Q: The target is the FliG C-terminal domain-containing flagellar motor switch protein from a Clostridiales bacterium, possibly one domain of it: MQLDNDTLRKLLELDDESFRSIIRKISIAAGADQAKTEAFASDVSGIKRSLSKMTPAQAEKILNTAGKEKSDEILRIIKGGR

The starting nanobody, numbered sequentially rather than by an antibody scheme, is: EVQLVESGGGLVQAGGSLRLSCAASGRTSIIDAMGWFRQAPGKERTFVARIRWDDGSTYYADSVKGRFTISRDNAKNTVYLQMNSLKPEDTAIYYCAAMRYLSFLQPDIYWGQGTQVTVSS

A: The structures and the direction of every binding change are computational predictions, unconfirmed by measurement.

Q: The first mutant is P107I, in the binder's CDR3 loop, where the proline rests against target Phe40. What happens?

A: The modelled interaction gets much stronger, and this becomes the running best. Ile107 touches target Lys36 as well as Phe40, and binder Tyr101 gains a hydrogen bond to the backbone of target Ala39. A larger hydrophobic side chain on a freer backbone probably seats the loop better.

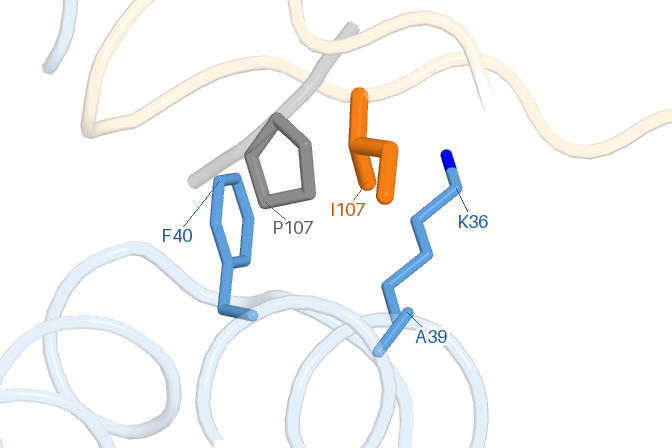
P107I beside target Lys36, Ala39 and Phe40, with the old side chain gray, the new one orange and target residues blue. Throughout, dashed lines are the polar contacts of just the one model drawn; only those that persist from model to model count as bonds in the text.

Q: What about adding S103N, Q106D and D108K in CDR3? Ser103 touches target Ile62, Gln106 grazes target Phe40, and Asp108 has no lasting contact.

A: The predicted effect is negative. These positions keep similar contacts, though binder Tyr101 stops packing against target Ala39. The contacts don't reveal which mutation is responsible.

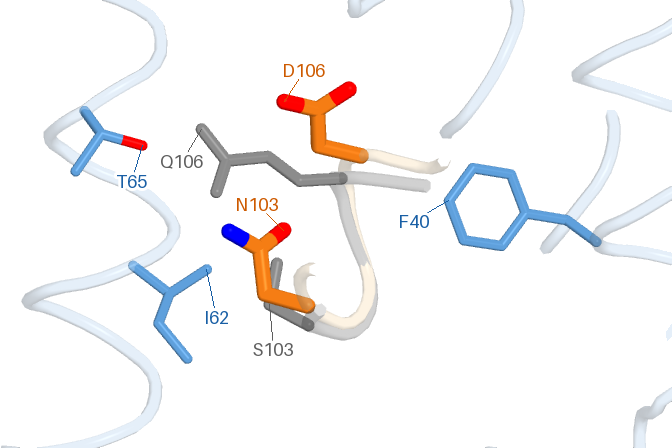
S103N and Q106D with target Phe40, Ile62 and Thr65.

Q: Binder Phe104 lies against target Leu51, Met54, Ala59 and Ile62. How does F104K fare?

A: The modelled interaction becomes much weaker. Lysine keeps only Ile62, and binder Tyr101 loses target Ala39 and Phe40. This hydrophobic patch probably suits a nonpolar ring far better than a charged chain.

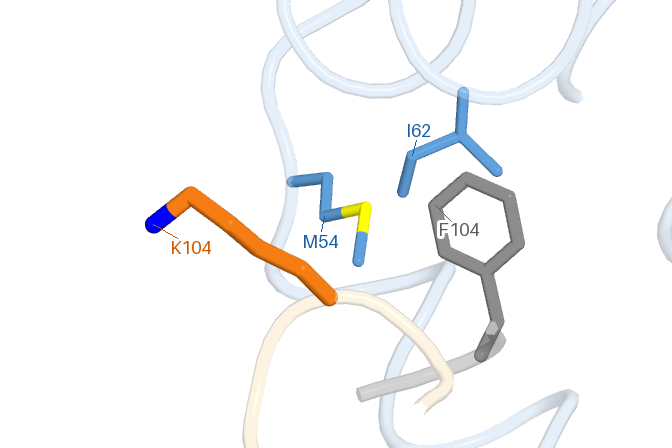
F104K near target Met54 and Ile62, with the old binder overlaid on the new pose.

Q: In CDR2, Arg50 packs against target Ser42 and hydrogen-bonds to its backbone. Binder Ile107 touches target Lys36 and Phe40, and binder Ile109 touches target Ala35 and Lys36. What do R50P, I107T and I109V do?

A: Together they weaken the modelled interaction. Pro50 still touches Ser42 but lacks the hydrogen bond, Thr107 keeps only Phe40, and Val109 moves to target Ala39. Losing that bond and the packing against Lys36 may both matter.

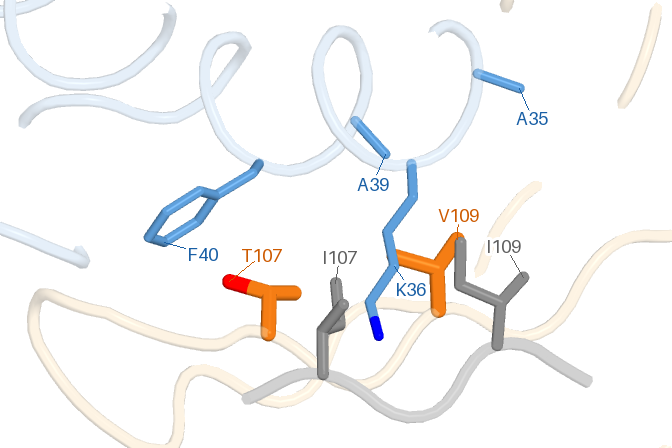
I107T and I109V with target Ala35, Lys36, Ala39 and Phe40.

Q: And R50N, Y59E and M99W? Arg50 bonds to target Ser42, CDR2's Tyr59 touches that serine and hydrogen-bonds to target Arg20, and CDR3's Met99 meets target Ala39.

A: The predicted effect is strongly negative. Asn50 still bonds to Ser42, but Glu59 loses Arg20 and sits near target Asp43, while Trp99 makes only glancing contact. Charge repulsion and poorer packing are plausible causes.

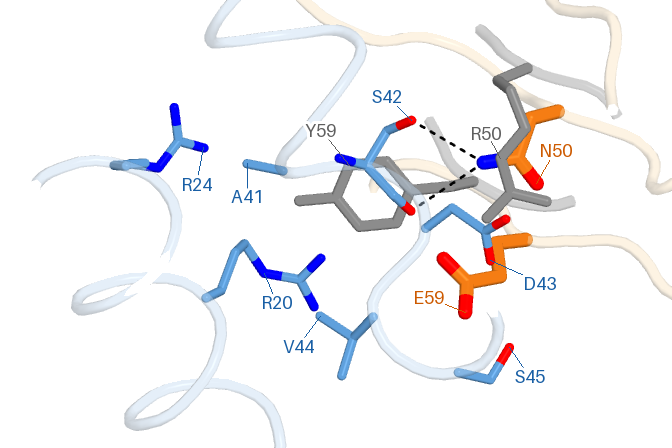
Y59E and R50N with target Arg20, Ser42 and Asp43.

Q: Binder Leu105 nestles against target Ile62, Leu63 and Ile74. What comes of L105F?

A: The modelled interaction gets weaker. The ring keeps those partners and adds target Ile26 and Ala66, but binder Tyr101 loses its hold on target Ala39. Extra bulk may push the rest of the loop out of place.

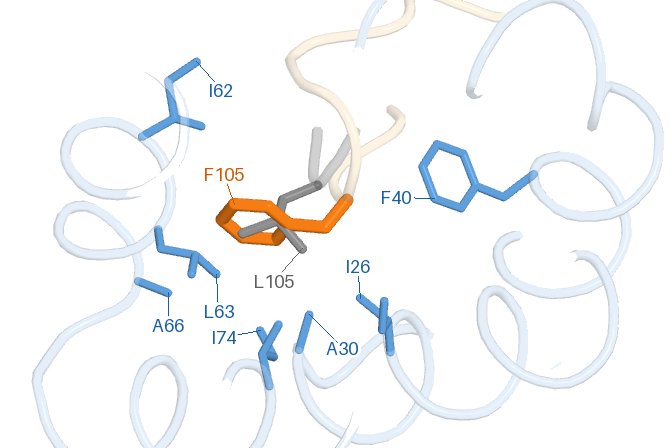
L105F among target Ile26, Ile62, Leu63, Ala66 and Ile74.

Q: How about R52F, D55N and Y101L? In CDR2, Arg52 forms a salt bridge with target Asp43, and Asp55 brushes target Arg49. Tyr101 bonds to the backbone of target Ala39 and lies against Ala39, Phe40 and Asp43.

A: The predicted effect is large and negative. The binder can't be placed reliably, so its new contacts are unknown. Removing two partners of Asp43 at once may be the cause.

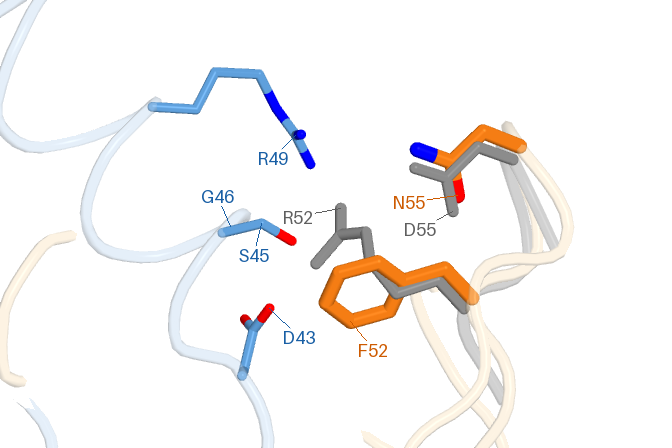
R52F and D55N with target Asp43 and Arg49.

Q: R50K keeps the positive charge of the arginine that bonds to target Ser42's backbone. What is the result?

A: A much weaker modelled interaction. Lys50 hydrogen-bonds to Ser42 and gains a salt bridge with target Asp43, but the backbone bond disappears, as does the one from binder Tyr101 to target Ala39. Arginine's shape and bonding geometry seem to matter beyond its charge.

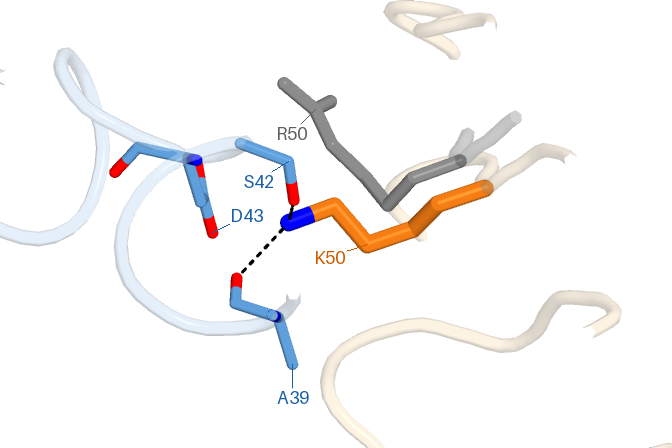
R50K with target Ala39, Ser42 and Asp43.

Q: F104Y adds a hydroxyl to the ring that contacts target Leu51, Met54, Ala59 and Ile62. How does that go?

A: The predicted effect is strongly negative. As with lysine, only Ile62 remains, and binder Tyr101 loses target Ala39 and Phe40. The patch apparently resists burying even one polar group.

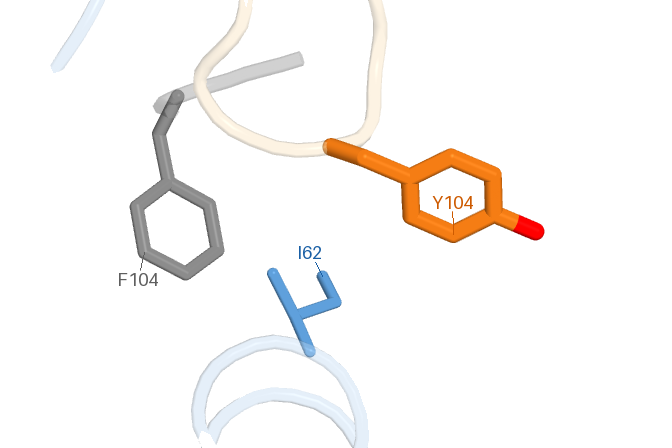
F104Y beside target Ile62, with the old binder overlaid on the new pose.

Q: What about S103Y, Q106S and I107L? Ser103 meets target Ile62, Gln106 skims target Phe40, and Ile107 rests on target Lys36 and Phe40.

A: The modelled interaction weakens greatly. Tyr103 adds target Met54, Ser106 still skims Phe40, and Leu107 adds target Ala39 and a backbone hydrogen bond to Lys36. However, binder Leu105 and Ile109 lose target Ile74 and Ala35 respectively, so the local gains may disturb neighbouring packing.

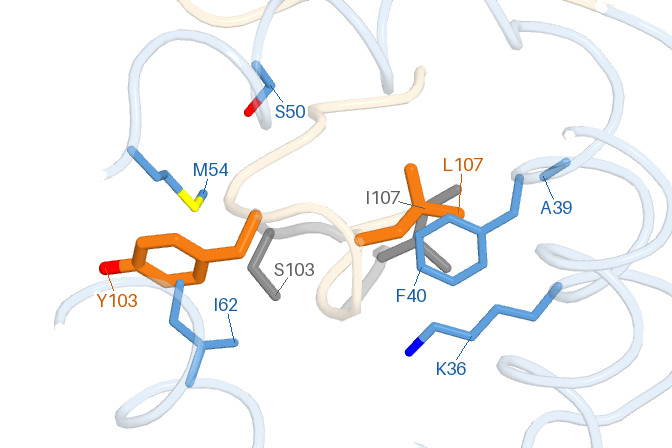
I107L and S103Y with target Lys36, Ala39, Phe40, Met54 and Ile62.

Q: Suppose I107L comes with I30S and S103E instead? Ile30, in CDR1, has no stable contact, Ser103 touches target Ile62, and Ile107 touches target Lys36 and Phe40.

A: Again the predicted effect is strongly negative. Ser30 makes no lasting contact, Glu103 scarcely reaches Ile62, and Leu107 picks up target Ala39 while binder Tyr101 loses packing there. Leucine may crowd the tyrosine in both mutants, though neither isolates it.

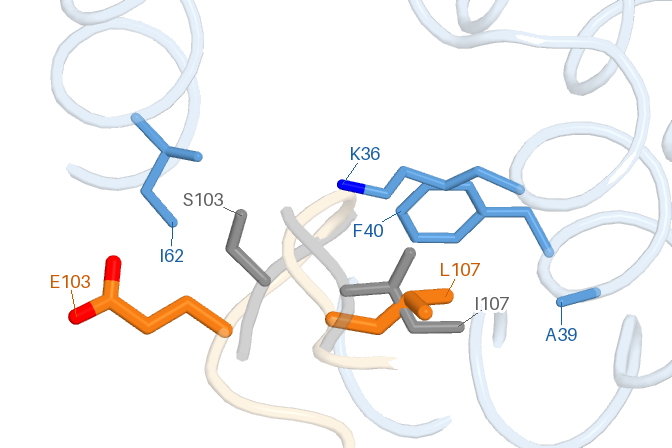
I107L and S103E with target Lys36, Ala39, Phe40 and Ile62.

Q: What do Y59D, S103V and L105W do? On the target, Tyr59 contacts Arg20 and Ser42, Ser103 contacts Ile62, and Leu105 contacts Ile62, Leu63 and Ile74.

A: The modelled interaction gets far weaker, and the binder shifts position. Val103 adds target Met54 and Trp105 adds target Ile26 and Ala59, but Asp59 loses its partners and lies near target Asp43. Repulsion there and bulk in CDR3 could both contribute.

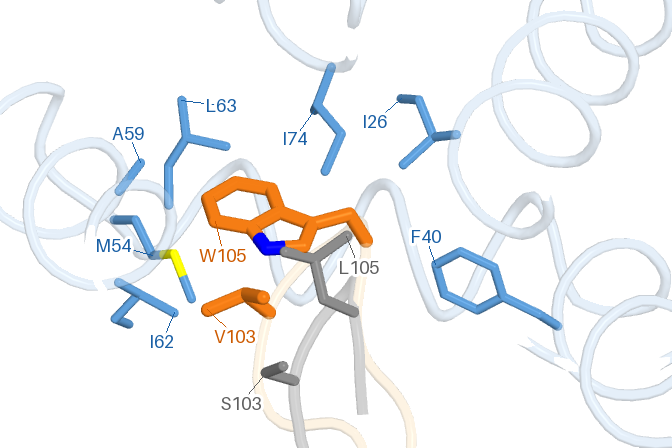
L105W and S103V with target Ile26, Met54, Ala59 and Ile62.

Q: And M99W, Y101R and Q106V? Met99 touches target Ala39, Tyr101 spans target Ala39, Phe40 and Asp43, and Gln106 grazes that phenylalanine.

A: They have a large negative predicted effect. Trp99 and Val106 keep similar contacts, while Arg101 forms a salt bridge with Asp43 and touches target Ile47. That probably fails to replace tyrosine's ring packing and its bond to the Ala39 backbone.

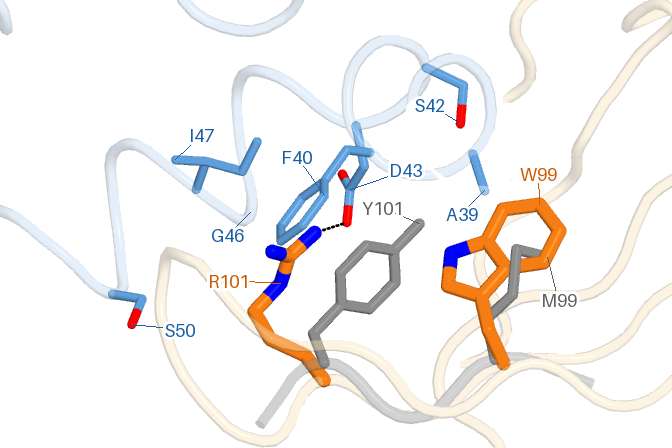
Y101R and M99W with target Ala39, Phe40, Asp43 and Ile47.

Q: What about D55N, G56D and S103N? Asp55 brushes target Arg49, its CDR2 neighbour Gly56 has no lasting contact, and Ser103 touches target Ile62.

A: The predicted effect is positive, and these mutations join P107I in the running best. Asn103 keeps Ile62, while neither Asn55 nor Asp56 holds a steady contact. The contacts don't explain the gain, and no single mutation can take the credit.

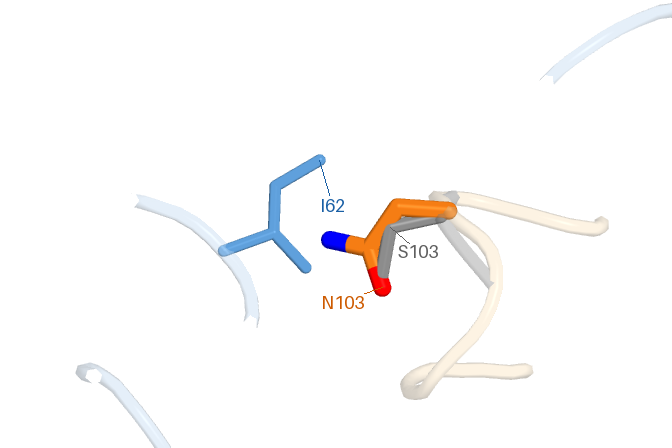
S103N beside target Ile62.

Q: From that running best, what does R50Q do to the arginine's packing and backbone bond at target Ser42?

A: The modelled interaction gets weaker. Gln50 hydrogen-bonds to Ser42 but no longer to its backbone, and binder Met99 loses target Ala39. As with lysine, another polar side chain seems unable to reproduce arginine's fit.

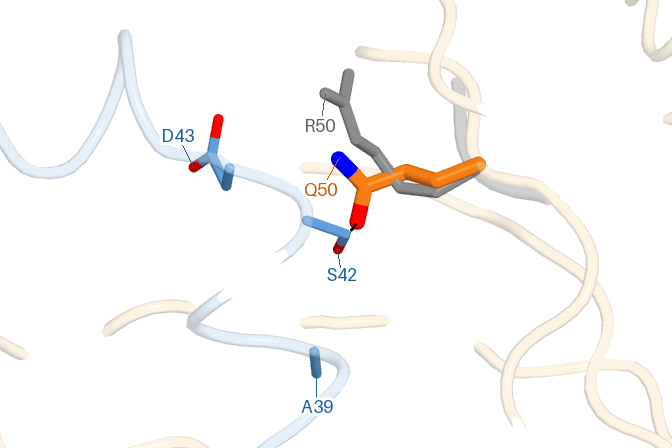
R50Q with target Ala39, Ser42 and Asp43.

Q: Y59Q replaces the ring that lies against target Arg20 and Ser42 and hydrogen-bonds to Arg20. What follows?

A: The predicted effect is strongly negative. Gln59 keeps Ser42 but loses Arg20 altogether. Since glutamine is neutral, losing tyrosine's contacts appears costly even without charge repulsion.

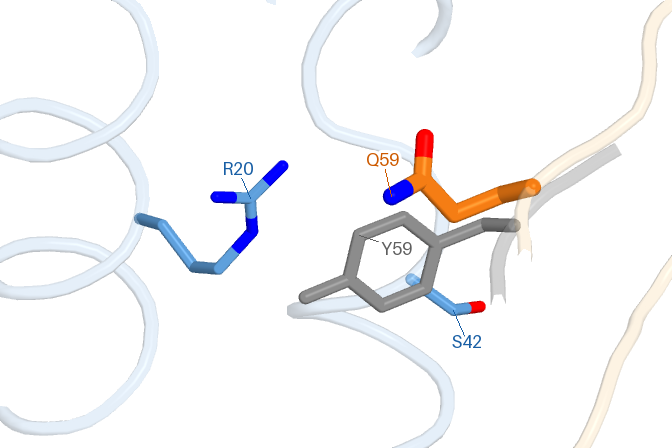
Y59Q with target Arg20 and Ser42.

Q: Binder Gln106 only just reaches target Phe40. How does Q106D fare alone?

A: It weakens the modelled interaction. Asp106 grazes Phe40 much as before, so the contacts offer no explanation. The added charge may be unfavorable, which could also have hurt the earlier mutant containing Q106D.

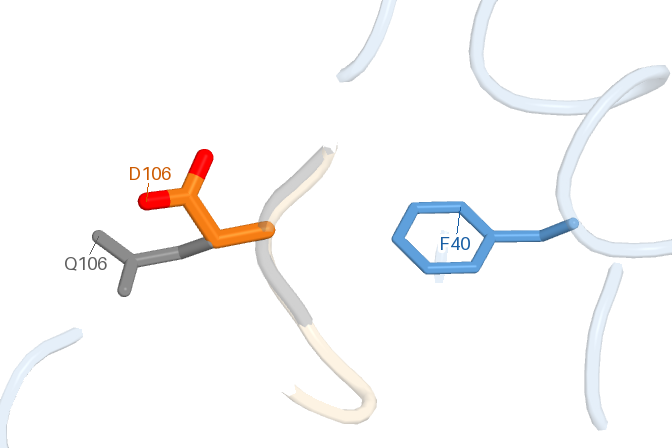
Q106D beside target Phe40.

Q: What about Y59E, Y101Q and Q106F? The tyrosines hydrogen-bond to target Arg20 and Ala39 respectively, and Gln106 skims target Phe40.

A: The modelled interaction becomes much weaker. Glu59 forms a salt bridge with Arg20, Gln101 moves to target Gly46 and Ile47, and Phe106 reaches target Ile62 and Ala66. These contacts probably can't make up for both tyrosines, and binder Ile109 also loses its packing.

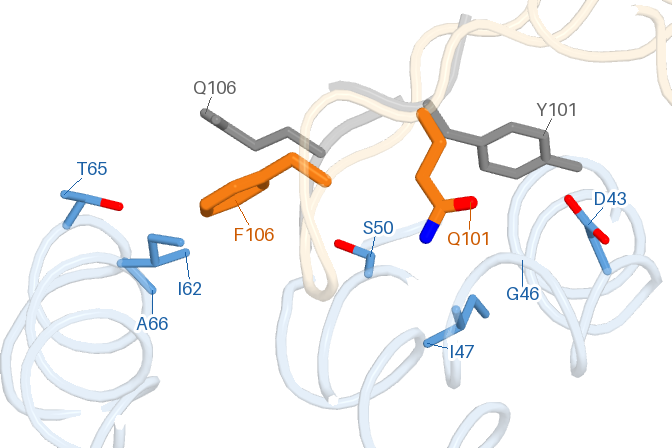
Y101Q and Q106F with target Gly46, Ile47, Ile62 and Ala66.

Q: And N103K, L105W and Q106V? Asn103 touches target Ile62, Leu105 meets target Ile62, Leu63 and Ile74, and Gln106 brushes target Phe40.

A: The predicted effect is strongly negative. Lys103 adds a hydrogen bond to target Thr65, Trp105 trades Ile74 for target Ile26, Ala30 and Phe40, and Val106 has no steady contact. Binder Tyr101 loses target Ala39 and Phe40, again suggesting that a large ring at 105 displaces its neighbours.

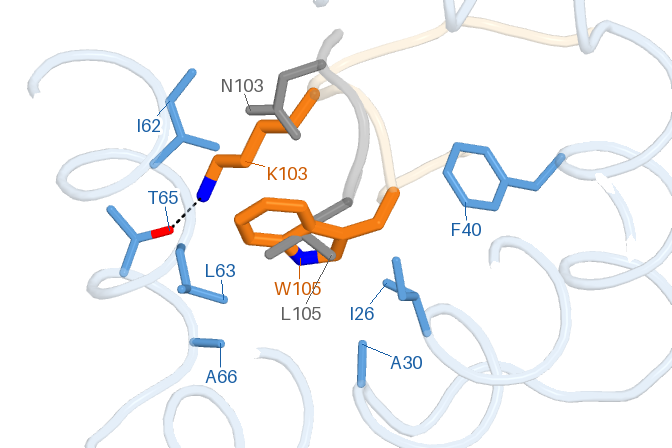
L105W and N103K with target Ile26, Ala30, Phe40, Ile62 and Thr65.

Q: Which design is best overall?

A: The one carrying P107I, D55N, G56D and S103N, whose modelled interaction is much stronger than the starting nanobody's: EVQLVESGGGLVQAGGSLRLSCAASGRTSIIDAMGWFRQAPGKERTFVARIRWDNDSTYYADSVKGRFTISRDNAKNTVYLQMNSLKPEDTAIYYCAAMRYLNFLQIDIYWGQGTQVTVSS

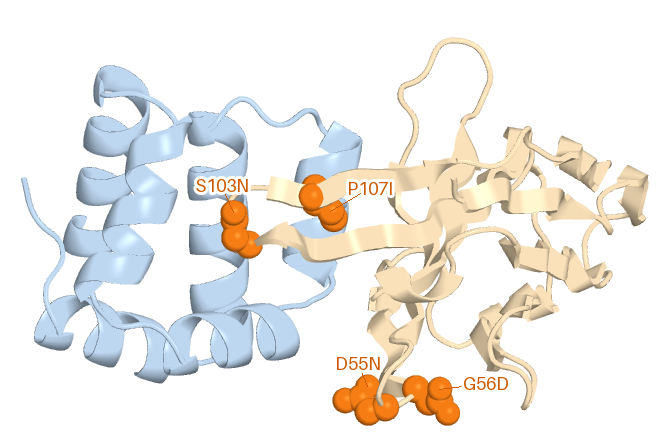
The final complex, with the target pale blue, the binder pale orange and the side chains changed from the start as orange spheres.

Q: What does this target want from a binder?

A: The predictions favor a CDR3 with closely fitted hydrophobic side chains: Phe104 on target Leu51, Met54, Ala59 and Ile62, Leu105 on target Ile62, Leu63 and Ile74, and Ile107 on target Lys36 and Phe40. Binder Met99 and Ile109 add packing nearby. Binder Tyr101 also appears important, since many mutants with weaker predicted binding lose its bond to target Ala39, although it is never changed alone.

In CDR2, they favor Arg50 bonding to the backbone of target Ser42 and Tyr59 lying against target Arg20. The best design also keeps salt bridges from binder Arg52 and Asp54 to target Asp43 and Arg49.

They disfavor polar groups at binder position 104, large rings at 105, aspartate at 106, and replacing Arg50 or Tyr59. New contacts tend not to improve the modelled interaction when they come at the expense of these existing ones.